A methionine side chain on a strand sits at the heart of this site: four of the starting binder's residues packed on it, all from the first helix. It belongs to a YCII-related domain-containing protein from Bacteria, the target here. The binder was a 69-residue minibinder. Everything called binding on this page is a computed prediction, as are the structures; nothing was measured.

Target sequence: MSKRKKRILVLIHPRDPDNPAAGNIALGTPAELIDALARFNTQPDGSPRKALGTAVLHGPGFTVEYASSQDELMQAMVVVNDQDFAWPVLSRMCRTLNWKMQDTESGQVFG

Starting binder sequence: DDDDDDEEFFFLLMAFFVRMQAQGIDLTQEERRELIRYLREFVRDGGYSSPEELYRRFKSYIERRRARQ

Modelled complex:
């Protein structure tokens, strides 16, 4: 029952993937994030934004939560609910968009 | 239990990201790893500091660390 523990990841766009010290650039505006991720089987929740002023995109086996009130997004949160469905999509997404994910358990960056 | 800890951790991390971006603070990969560890340890240990104080302490830590480099 617990073998499908949720994974919490931070979605980022490194300025230079070969130089961790170079920092990040923005993922984009909220509208750009929605449009970019729509190509990877995601769609908006449609639910009202709540306490943090965030919104959620639903993908196969994962969600992406971002601060919808901000002009540009420097990161987003990814929660993986089903790794078997999520990983192929997330892997292709990161490779296609030059995005990386930082694991909140280990601190390692991959993508 | 672990699910409650993950929910609290998620909320704190997201709140930190929102606030840091509003203040023009962009963390490096290493600094983000430190933030993740900081919040994970706080949640694990059952801390009683307010989110505001947690943020102020971490921001001060990052500023001092950057000044030493």
């Amino acid at each position: 029952m617990s073998k499908r523990k949720k994974r919490i990841l931070v979605l980022i766009h490194p300025r230079d993937p070969d130089n961790p010290a170079a920092g990040n650039i923005a993922l984009g505006t909220p509208a750009e994030l929605i449009d970019a991720l729509a190509r990877f089987n995601t769609q908006p929740d449609g639910s009202p934004r709540k306490a943090l002023g965030t919104a959620v995109l639903h993908g196969p086996g994962f969600t992406v939560e971002y601060a919808s009130s901000q002009d540009e997004l420097m990161q987003a949160m990814v929660v993986v609910n089903d790794q078997d469905f999520a990983w192929p999509v997330l892997s292709r997404m990161c490779r296609t968009l030059n995005w990386k994910m930082q694991d909140t358990e280990s601190g390692q960056v991959f993508g | 239990d672990d699910d409650d800890d993950d929910e609290e951790f998620f909320f704190l991390l997201m709140a930190f990201f929102v606030r840091m971006q509003a203040q023009g603070i962009d963390l490096t990969q290493e600094e983000r790893r430190e933030l993740i560890r900081y919040l994970r340890e706080f949640v694990r240990d059952g801390g009683y500091s307010s989110p505001e104080e947690l943020y102020r302490r971490f921001k001060s830590y990052i500023e001092r660390r950057r000044a030493r480099q």

That methionine is the target's Met77, and the binder residues on it were Phe10, Leu13, Met14 and Phe17. Around it the target offered more greasy strand surface, including Ile8, Val10 and Val79. The binder's first helix also reached the target's Leu52 through Phe11 and Met14, and the loop around Gln70 to Met74 through Gln21. Its second helix covered another edge: Gln29 lay on the target's Pro20 and Val109, Arg33 on Gly107, Ile36 on Gln102 and Thr104, and Arg40 formed a salt bridge with Glu105. The starting design was the first incumbent, and each variant below was compared with the incumbent of its moment.

## Variant 1: position 28

Within the binder, the threonine 28 to asparagine substitution was predicted to increase affinity for the target, and it was carried forward. Thr28, in the loop before the second helix, had no steady contact with the target. Asn28 made only light contact with the target's Pro20 and Ala21. Touches that slight do not really explain the gain.

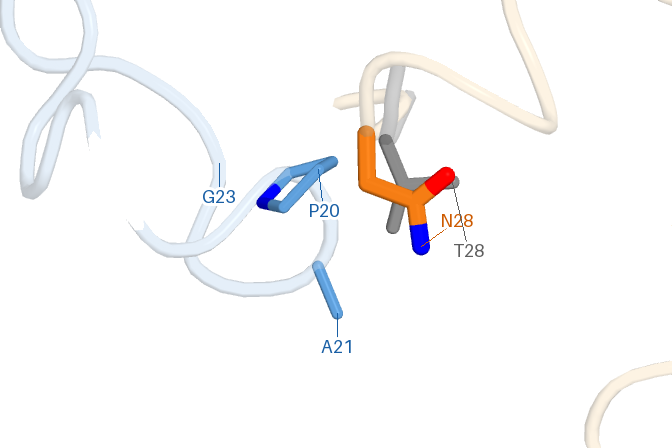
Threonine 28 to asparagine, with the old side chain in gray, the new one in orange and the target's Pro20, Ala21 and Gly23 in blue. Each close-up shows one of several predicted models, with close polar atoms joined by dashes; the text counts only contacts that most of the models share.

## Variant 2: positions 10, 13 and 36

The entry for phenylalanine 10 to arginine, leucine 13 to tryptophan and isoleucine 36 to tyrosine listed the predicted effect on binding as strongly unfavorable, and the incumbent stayed. Arg10 gained a salt bridge with the target's Glu65 but came near the like-charged Arg49, and lost Phe10's packing on Val79. Trp13 spread over Val10, Met77 and Thr104, while Tyr36 exchanged Gln102 for Glu105. The whole binder shifted, and Phe17 lost Val10 and Met77. The larger ring at 13 may have been hard to fit, but the three substitutions cannot be separated.

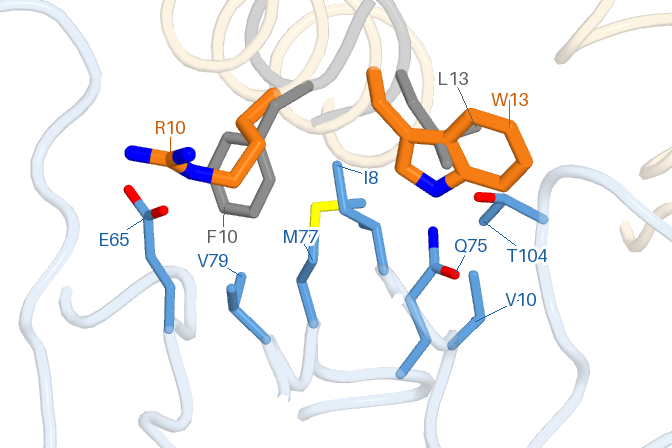
Phenylalanine 10 to arginine and leucine 13 to tryptophan, near the target's Ile8, Val10, Glu65 and Met77.

## Variant 3: position 21

If glutamine 21 to asparagine were engineered into this binder, the target was predicted to find it an essentially unchanged partner, so the incumbent stayed. Gln21, on the first helix, packed on the target's Gln70 and Met74, and its side chain hydrogen-bonded to Gln70 and to the backbone of Glu72 and Met74. The shorter Asn21 kept the packing on Gln70 and one hydrogen bond, to Gln75. New contacts from the binder's Asp26 to the target's Asn24 and Met74 may have made up for the loss.

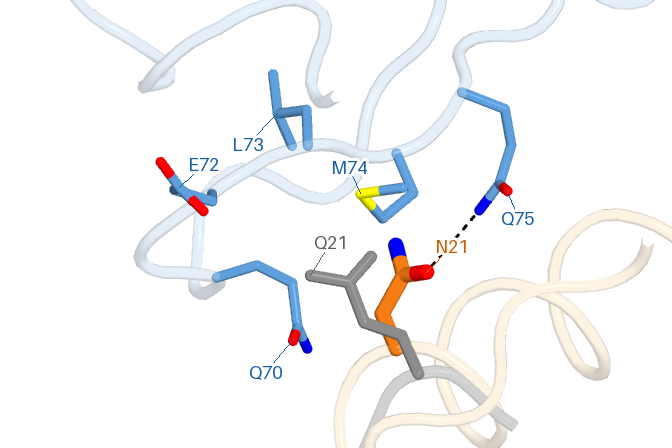
Glutamine 21 to asparagine, beside the target's Gln70, Glu72, Leu73, Met74 and Gln75.

## Variant 4: positions 9, 13 and 33

Phenylalanine 9 to tyrosine, leucine 13 to methionine and arginine 33 to lysine were worth a look together, because the trio was predicted to impair binding badly; it was not kept. Tyr9 held the target's Thr104 but lost Ile8. Met13 still packed on Met77. Lys33 stayed against Gly107 without Arg33's hydrogen bond to that residue's backbone. The binder's Met14 also lost Leu52 and Ala67. Less greasy packing is a plausible cause, though no single substitution can be blamed.

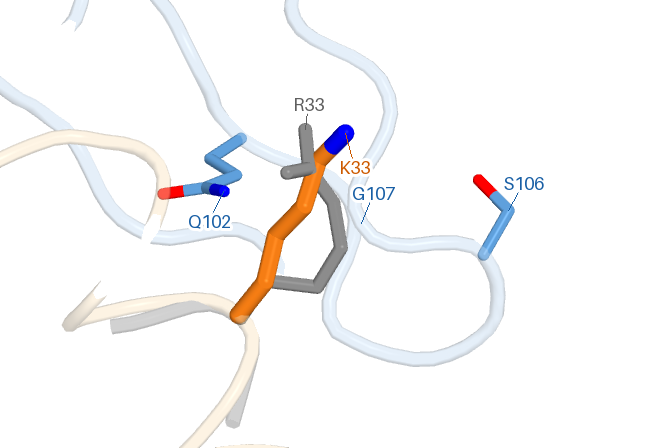
Arginine 33 to lysine, near the target's Gln102, Ser106 and Gly107.

## Variant 5: position 15

Swapped into the incumbent, the alanine 15 to tyrosine substitution was predicted to leave binding about where it was, and the incumbent stayed. Ala15, on the first helix, packed on the target's Leu52, and so did Tyr15. The much larger side chain found no further partner, which probably accounts for the flat result. Elsewhere, the binder's Arg40 lost its packing on Thr104.

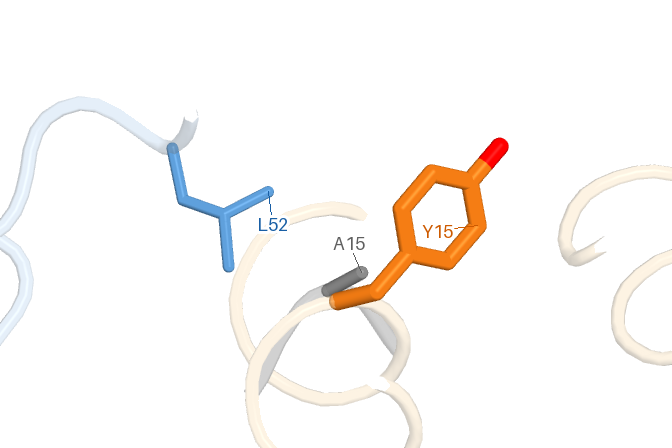
Alanine 15 to tyrosine, with the target's Leu52.

## Variant 6: positions 3, 10 and 40

With the incumbent as the baseline, aspartate 3 to asparagine, phenylalanine 10 to tyrosine and arginine 40 to glutamine were together predicted to lower affinity, and were dropped. Position 3 had no steady contact either way. Tyr10 kept all of Phe10's packing and added a hydrogen bond to the target's Glu65. Gln40 kept a hydrogen bond to the backbone of Thr104 but lost Arg40's salt bridge with Glu105. Losing that charge pairing is a likely contributor, not a proven one, since Met14 also lost contacts.

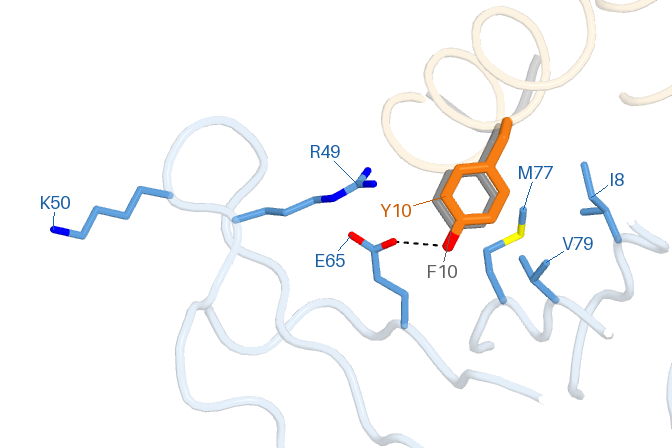
Phenylalanine 10 to tyrosine, near the target's Ile8, Glu65, Met77 and Val79.

## Variant 7: position 13

Within the binder, the leucine 13 to phenylalanine substitution was predicted to decrease affinity for the target by a wide margin, and the incumbent stayed. Leu13 had packed on the target's Met77. With Phe13 the modelling no longer settled on a trustworthy placement of the binder, so there were no new contacts to compare. A bulkier ring at a spot that held leucine may simply not have fitted.

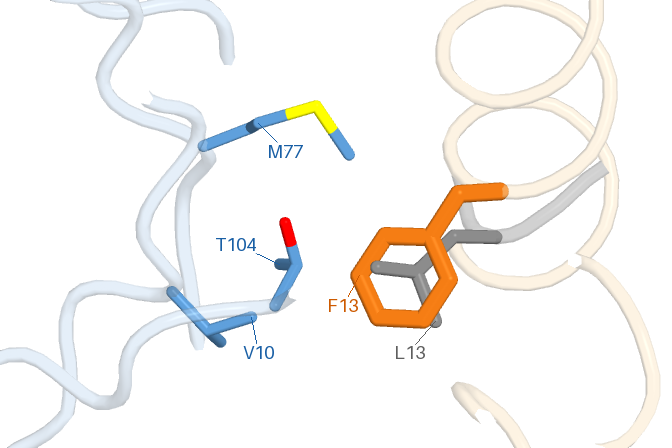
Leucine 13 to phenylalanine, near the target's Val10, Met77 and Thr104.

## Variant 8: position 13 again

The entry for leucine 13 to valine listed the predicted effect on binding as strongly unfavorable, and it was not carried forward. Again the binder had no reliable modelled position, so Leu13's packing on the target's Met77 had no counterpart to set against it. Valine is as greasy as leucine but shorter, so greasiness alone appeared not to be enough here; size probably mattered too.

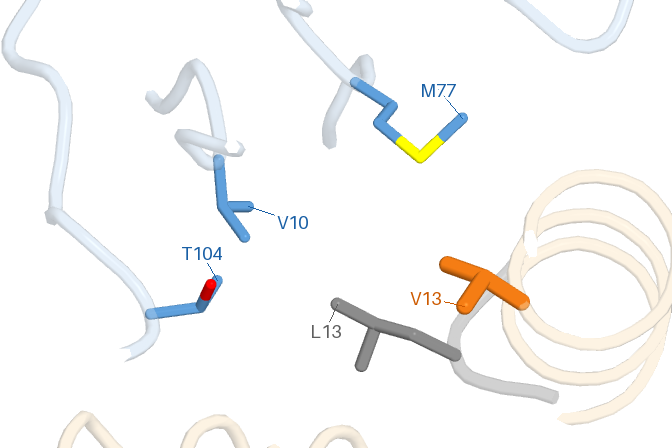
Leucine 13 to valine, near the target's Val10, Met77 and Thr104.

## Variant 9: positions 6, 13 and 36

If aspartate 6 to asparagine, leucine 13 to tyrosine and isoleucine 36 to threonine were engineered in together, the target was predicted to find the binder a far looser partner, and the incumbent stayed. In the incumbent, Asp6 lay lightly against the target's Lys5, Lys6 and Ile8, Leu13 packed on Met77, and Ile36 on Gln102 and Thr104. No dependable arrangement emerged for the variant. The change at 13 fits the pattern of the two previous variants, but the other two may have contributed.

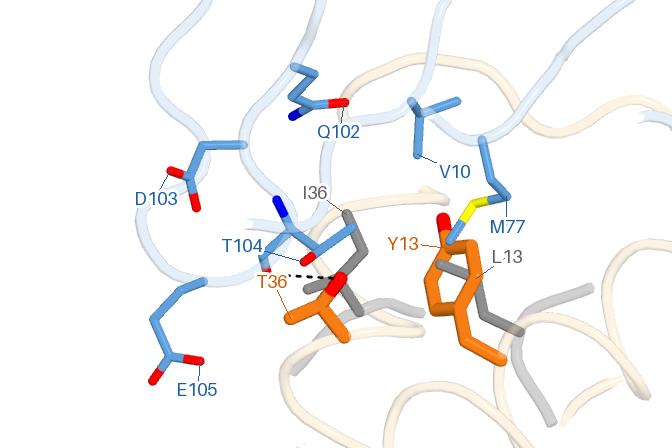
Leucine 13 to tyrosine and isoleucine 36 to threonine, near the target's Val10, Met77, Gln102 and Thr104.

## Variant 10: position 36

Isoleucine 36 to phenylalanine was worth a look, because it was predicted to improve binding to the target, and it became part of the incumbent. Ile36, on the second helix, packed on the target's Gln102 and Thr104. Phe36 kept both and added Val10 and Asp103. The larger aromatic side chain probably helped by covering more of the surface. The binder's Arg40 also came to pack on Glu105, while Arg32 gave up Val10.

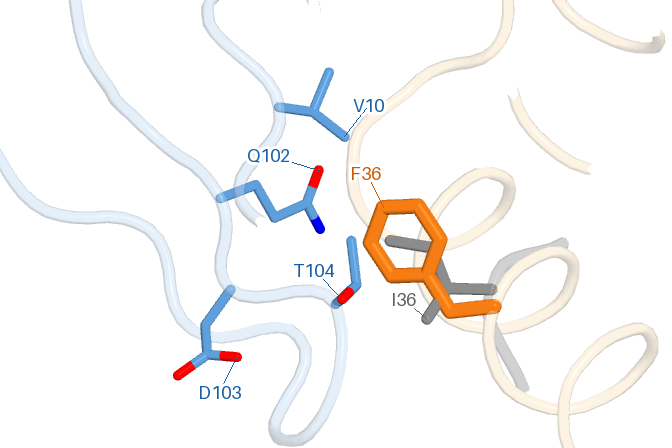
Isoleucine 36 to phenylalanine, with the target's Val10, Gln102, Asp103 and Thr104.

## Variant 11: position 36 again

Swapped into the new incumbent, the phenylalanine 36 to asparagine substitution was predicted to impair binding severely, and Phe36 stayed. The ring's packing on the target's Val10, Gln102, Asp103 and Thr104 had no dependable replacement, because the modelling could not place the binder with any certainty. A small polar side chain cannot supply the same greasy contact, which may be the reason in this version of the binder.

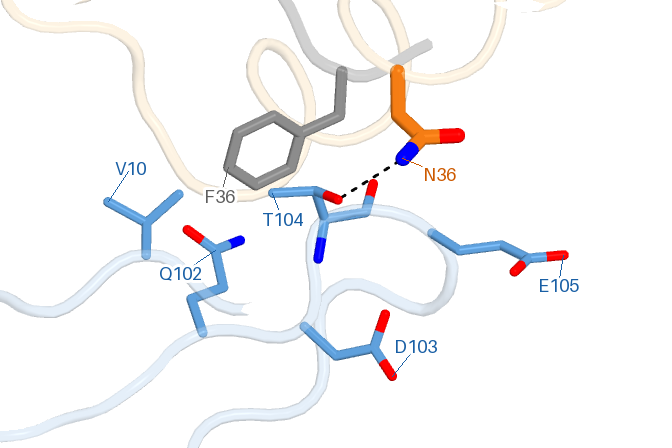
Phenylalanine 36 to asparagine, near the target's Val10, Gln102, Asp103, Thr104 and Glu105.

## Variant 12: position 10

With the incumbent as the baseline, phenylalanine 10 to lysine was predicted to keep affinity at about the same level, and it was not carried forward. Phe10 packed on the target's Ile8, Glu65, Met77 and Val79. Lys10 still lay on Ile8 and Met77 and formed a salt bridge with Glu65. That charge pairing may have paid for the lost packing, including several contacts given up by the binder's Met14.

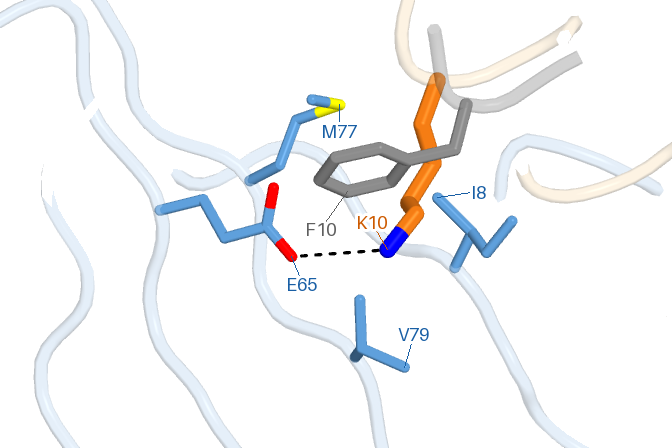
Phenylalanine 10 to lysine, near the target's Ile8, Glu65, Met77 and Val79.

## Variant 13: position 22

Within the binder, the alanine 22 to lysine substitution was predicted not to alter affinity appreciably, and the incumbent stayed. Ala22, near the end of the first helix, only grazed the target's Gln70, and Lys22 did no more. With so little contact before or after, a flat result was unsurprising.

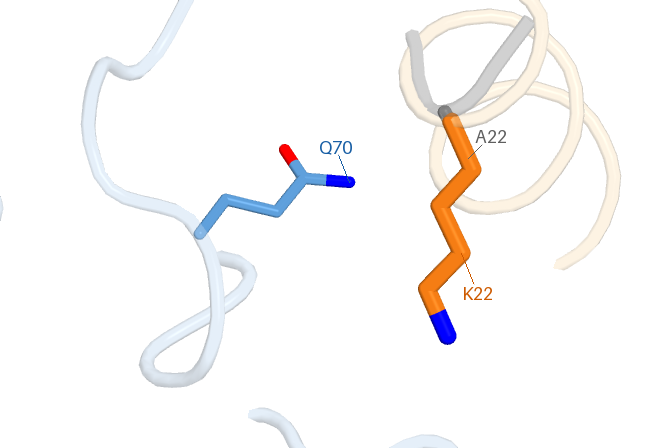
Alanine 22 to lysine, with the target's Gln70.

## Variant 14: position 21 again

The entry for glutamine 21 to leucine listed the predicted effect on binding as close to null, and Gln21 stayed. Leu21 gave up the side-chain hydrogen bonds to the target's Gln70 and to the backbone of Glu72. In return it packed on Glu72 and Leu73 as well as Gln70 and Met74. Greasy contact seems to have stood in for polar contact, with little net change.

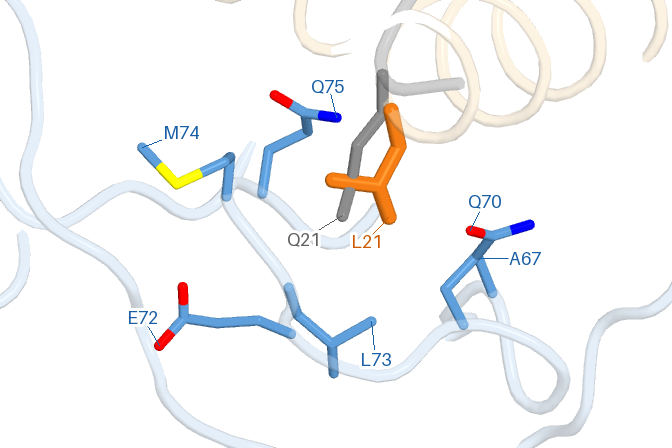
Glutamine 21 to leucine, near the target's Gln70, Glu72, Leu73 and Met74.

## Variant 15: position 22 again

If alanine 22 to tyrosine were engineered into this binder, the target was predicted to find it much the same partner, so the incumbent stayed. Like alanine and lysine before it, Tyr22 made only fleeting contact with the target's Gln70. Even a large aromatic side chain gained no real hold from this position.

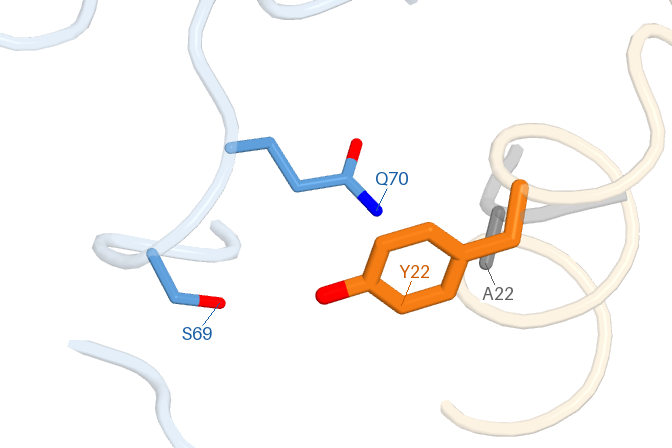
Alanine 22 to tyrosine, with the target's Ser69 and Gln70.

## Variant 16: positions 10, 32 and 38

Phenylalanine 10 to lysine, arginine 32 to leucine and tyrosine 38 to phenylalanine were worth a look together, because they were predicted to improve binding, and all three were carried forward. Lys10 packed on the target's Ile8 and Met77, this time near the like-charged Lys6 and without the salt bridge. Leu32 lost Arg32's hydrogen bond to Gln102 and kept only light contacts. Position 38 had no steady contact either way. The binder's Val18 gained Ala67 and Gln21 gained Leu73. Lysine 10 alone had made no clear difference, so the gain came from the others or the combination; the contacts do not say which.

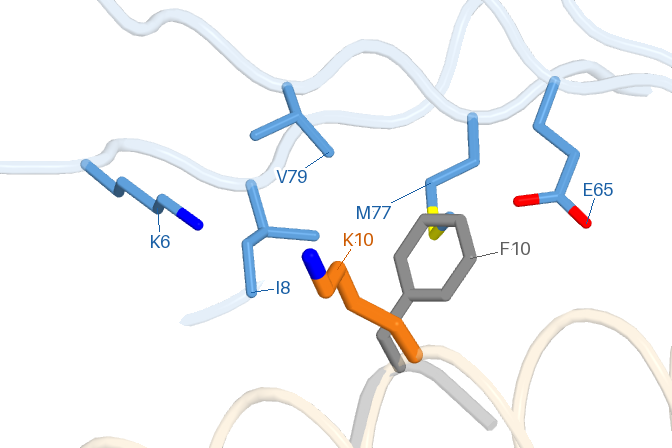
Phenylalanine 10 to lysine, near the target's Lys6, Ile8, Glu65, Met77 and Val79.

## Variant 17: position 36 once more

Swapped into this incumbent, the phenylalanine 36 to serine substitution was predicted to leave binding roughly unchanged, and Phe36 stayed. Ser36 kept only the target's Thr104, losing Val10, Gln102 and Asp103. Meanwhile the binder's Leu32 came to pack on Val10, and Arg33 on Gln102. Those neighbors may have covered for the lost ring. Asparagine had fared far worse here, but before position 32 became leucine, so the two results are not directly comparable.

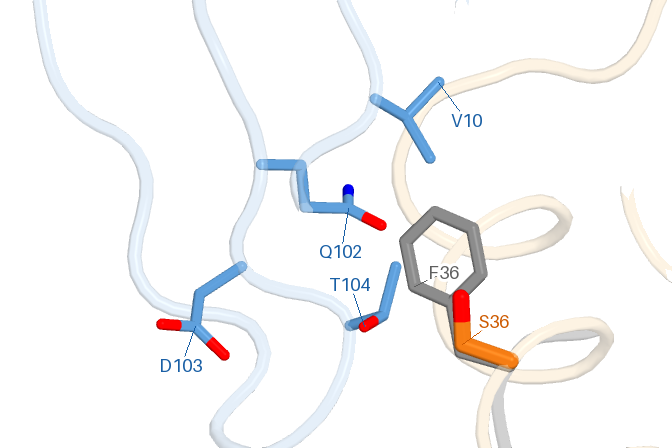
Phenylalanine 36 to serine, with the target's Val10, Gln102, Asp103 and Thr104.

## Variant 18: positions 15, 21 and 29

With the incumbent as the baseline, alanine 15 to leucine, glutamine 21 to threonine and glutamine 29 to methionine were together predicted to hold affinity about level, and were not kept. Leu15 packed more firmly on the target's Leu52. Thr21 retained only Gln70. Met29 lost Gln29's hydrogen bond to Asn24 but spread onto Pro14 and Pro17 while keeping Pro20 and Val109. Greasy gains and polar losses may have balanced.

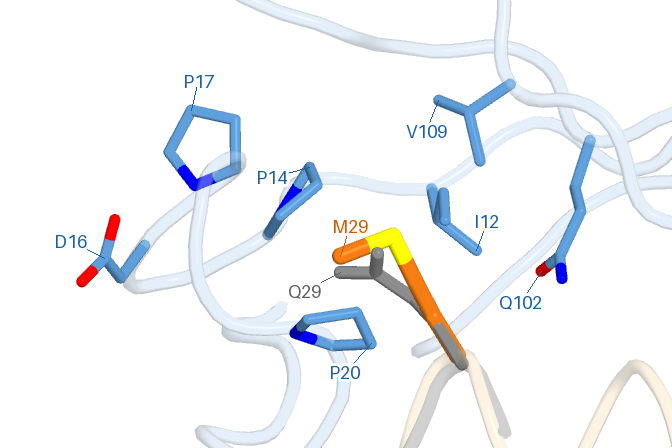
Glutamine 29 to methionine, near the target's Ile12, Pro14, Pro17, Pro20 and Val109.

## Variant 19: positions 10, 33 and 36

Within the binder, the lysine 10 to phenylalanine, arginine 33 to tyrosine and phenylalanine 36 to leucine changes were together predicted to decrease affinity sharply, and the incumbent stayed. Phe10 regained the target's Glu65 and Val79 but lost Ile8. Tyr33 packed on Ser106 and Gly107 and hydrogen-bonded to the backbone of Ser106. Leu36 kept Gln102 and Thr104 but not Val10 or Asp103. Several contacts were gained, so the contacts do not account for so large a drop.

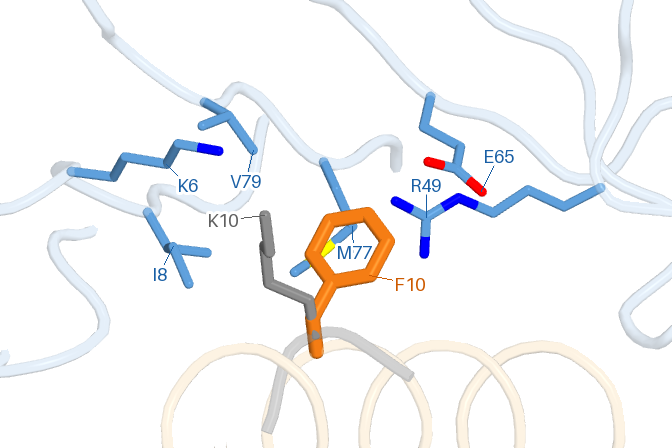
Lysine 10 to phenylalanine, near the target's Lys6, Ile8, Glu65, Met77 and Val79.

## Final design

The best design overall was the one set by variant 16. It differed from the start by lysine 10, asparagine 28, leucine 32, phenylalanine 36 and phenylalanine 38, and was predicted to bind far better than the starting design, with a confidently modelled interface.

Final binder sequence: DDDDDDEEFKFLLMAFFVRMQAQGIDLNQEELRELFRFLREFVRDGGYSSPEELYRRFKSYIERRRARQ

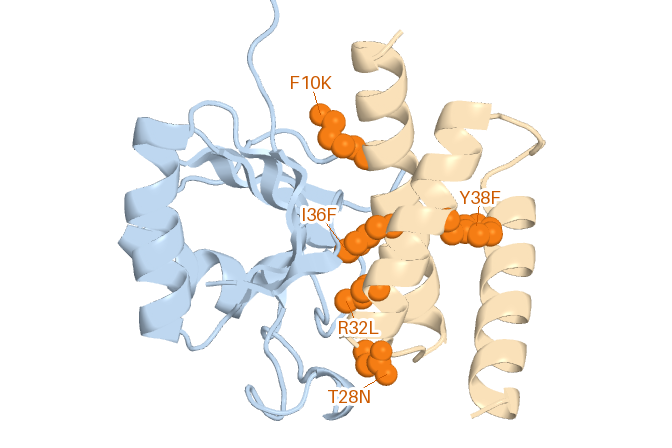
The whole final complex, with the target in pale blue, the binder in pale orange and the side chains that differ from the start as orange spheres.

## What this target wants from a binder

The predictions favored a greasy first helix against the target's Met77 and its neighbors, and leucine 13 was its most sensitive point. Phenylalanine and valine, each tried alone, were both strongly unfavorable, and every mixed variant that changed this leucine also fared far worse. A side chain of leucine's size and shape is the one to keep. Binder residues Phe11, Met14 and Phe17 lined the same greasy surface but were never changed, so their importance is only inferred.

Position 10 was more forgiving. It needed a side chain long enough to lie on the target's Ile8 and Met77, and lysine managed this about as well as phenylalanine when tested alone. Arginine and tyrosine appeared only in losing combinations, so neither can be ruled out.

On the second helix, the predictions favored phenylalanine over isoleucine at 36, where it reached the target's Val10 and Asp103. Asparagine was best avoided in the binder where it was tested, yet serine was tolerated once leucine sat at 32, so the need for a ring depended on its surroundings. Arginine 40, which paired with the target's Glu105, and arginine 33, beside Gly107, are sensible to keep: their replacements appeared only in losing variants, though always alongside other changes.

Positions 15, 21 and 22 accepted varied side chains with little predicted effect. They offer room for other design needs, not an obvious route to tighter binding. Asparagine 28 was favored for reasons its light contacts did not show, and the roles of leucine 32 and phenylalanine 38 remain unseparated.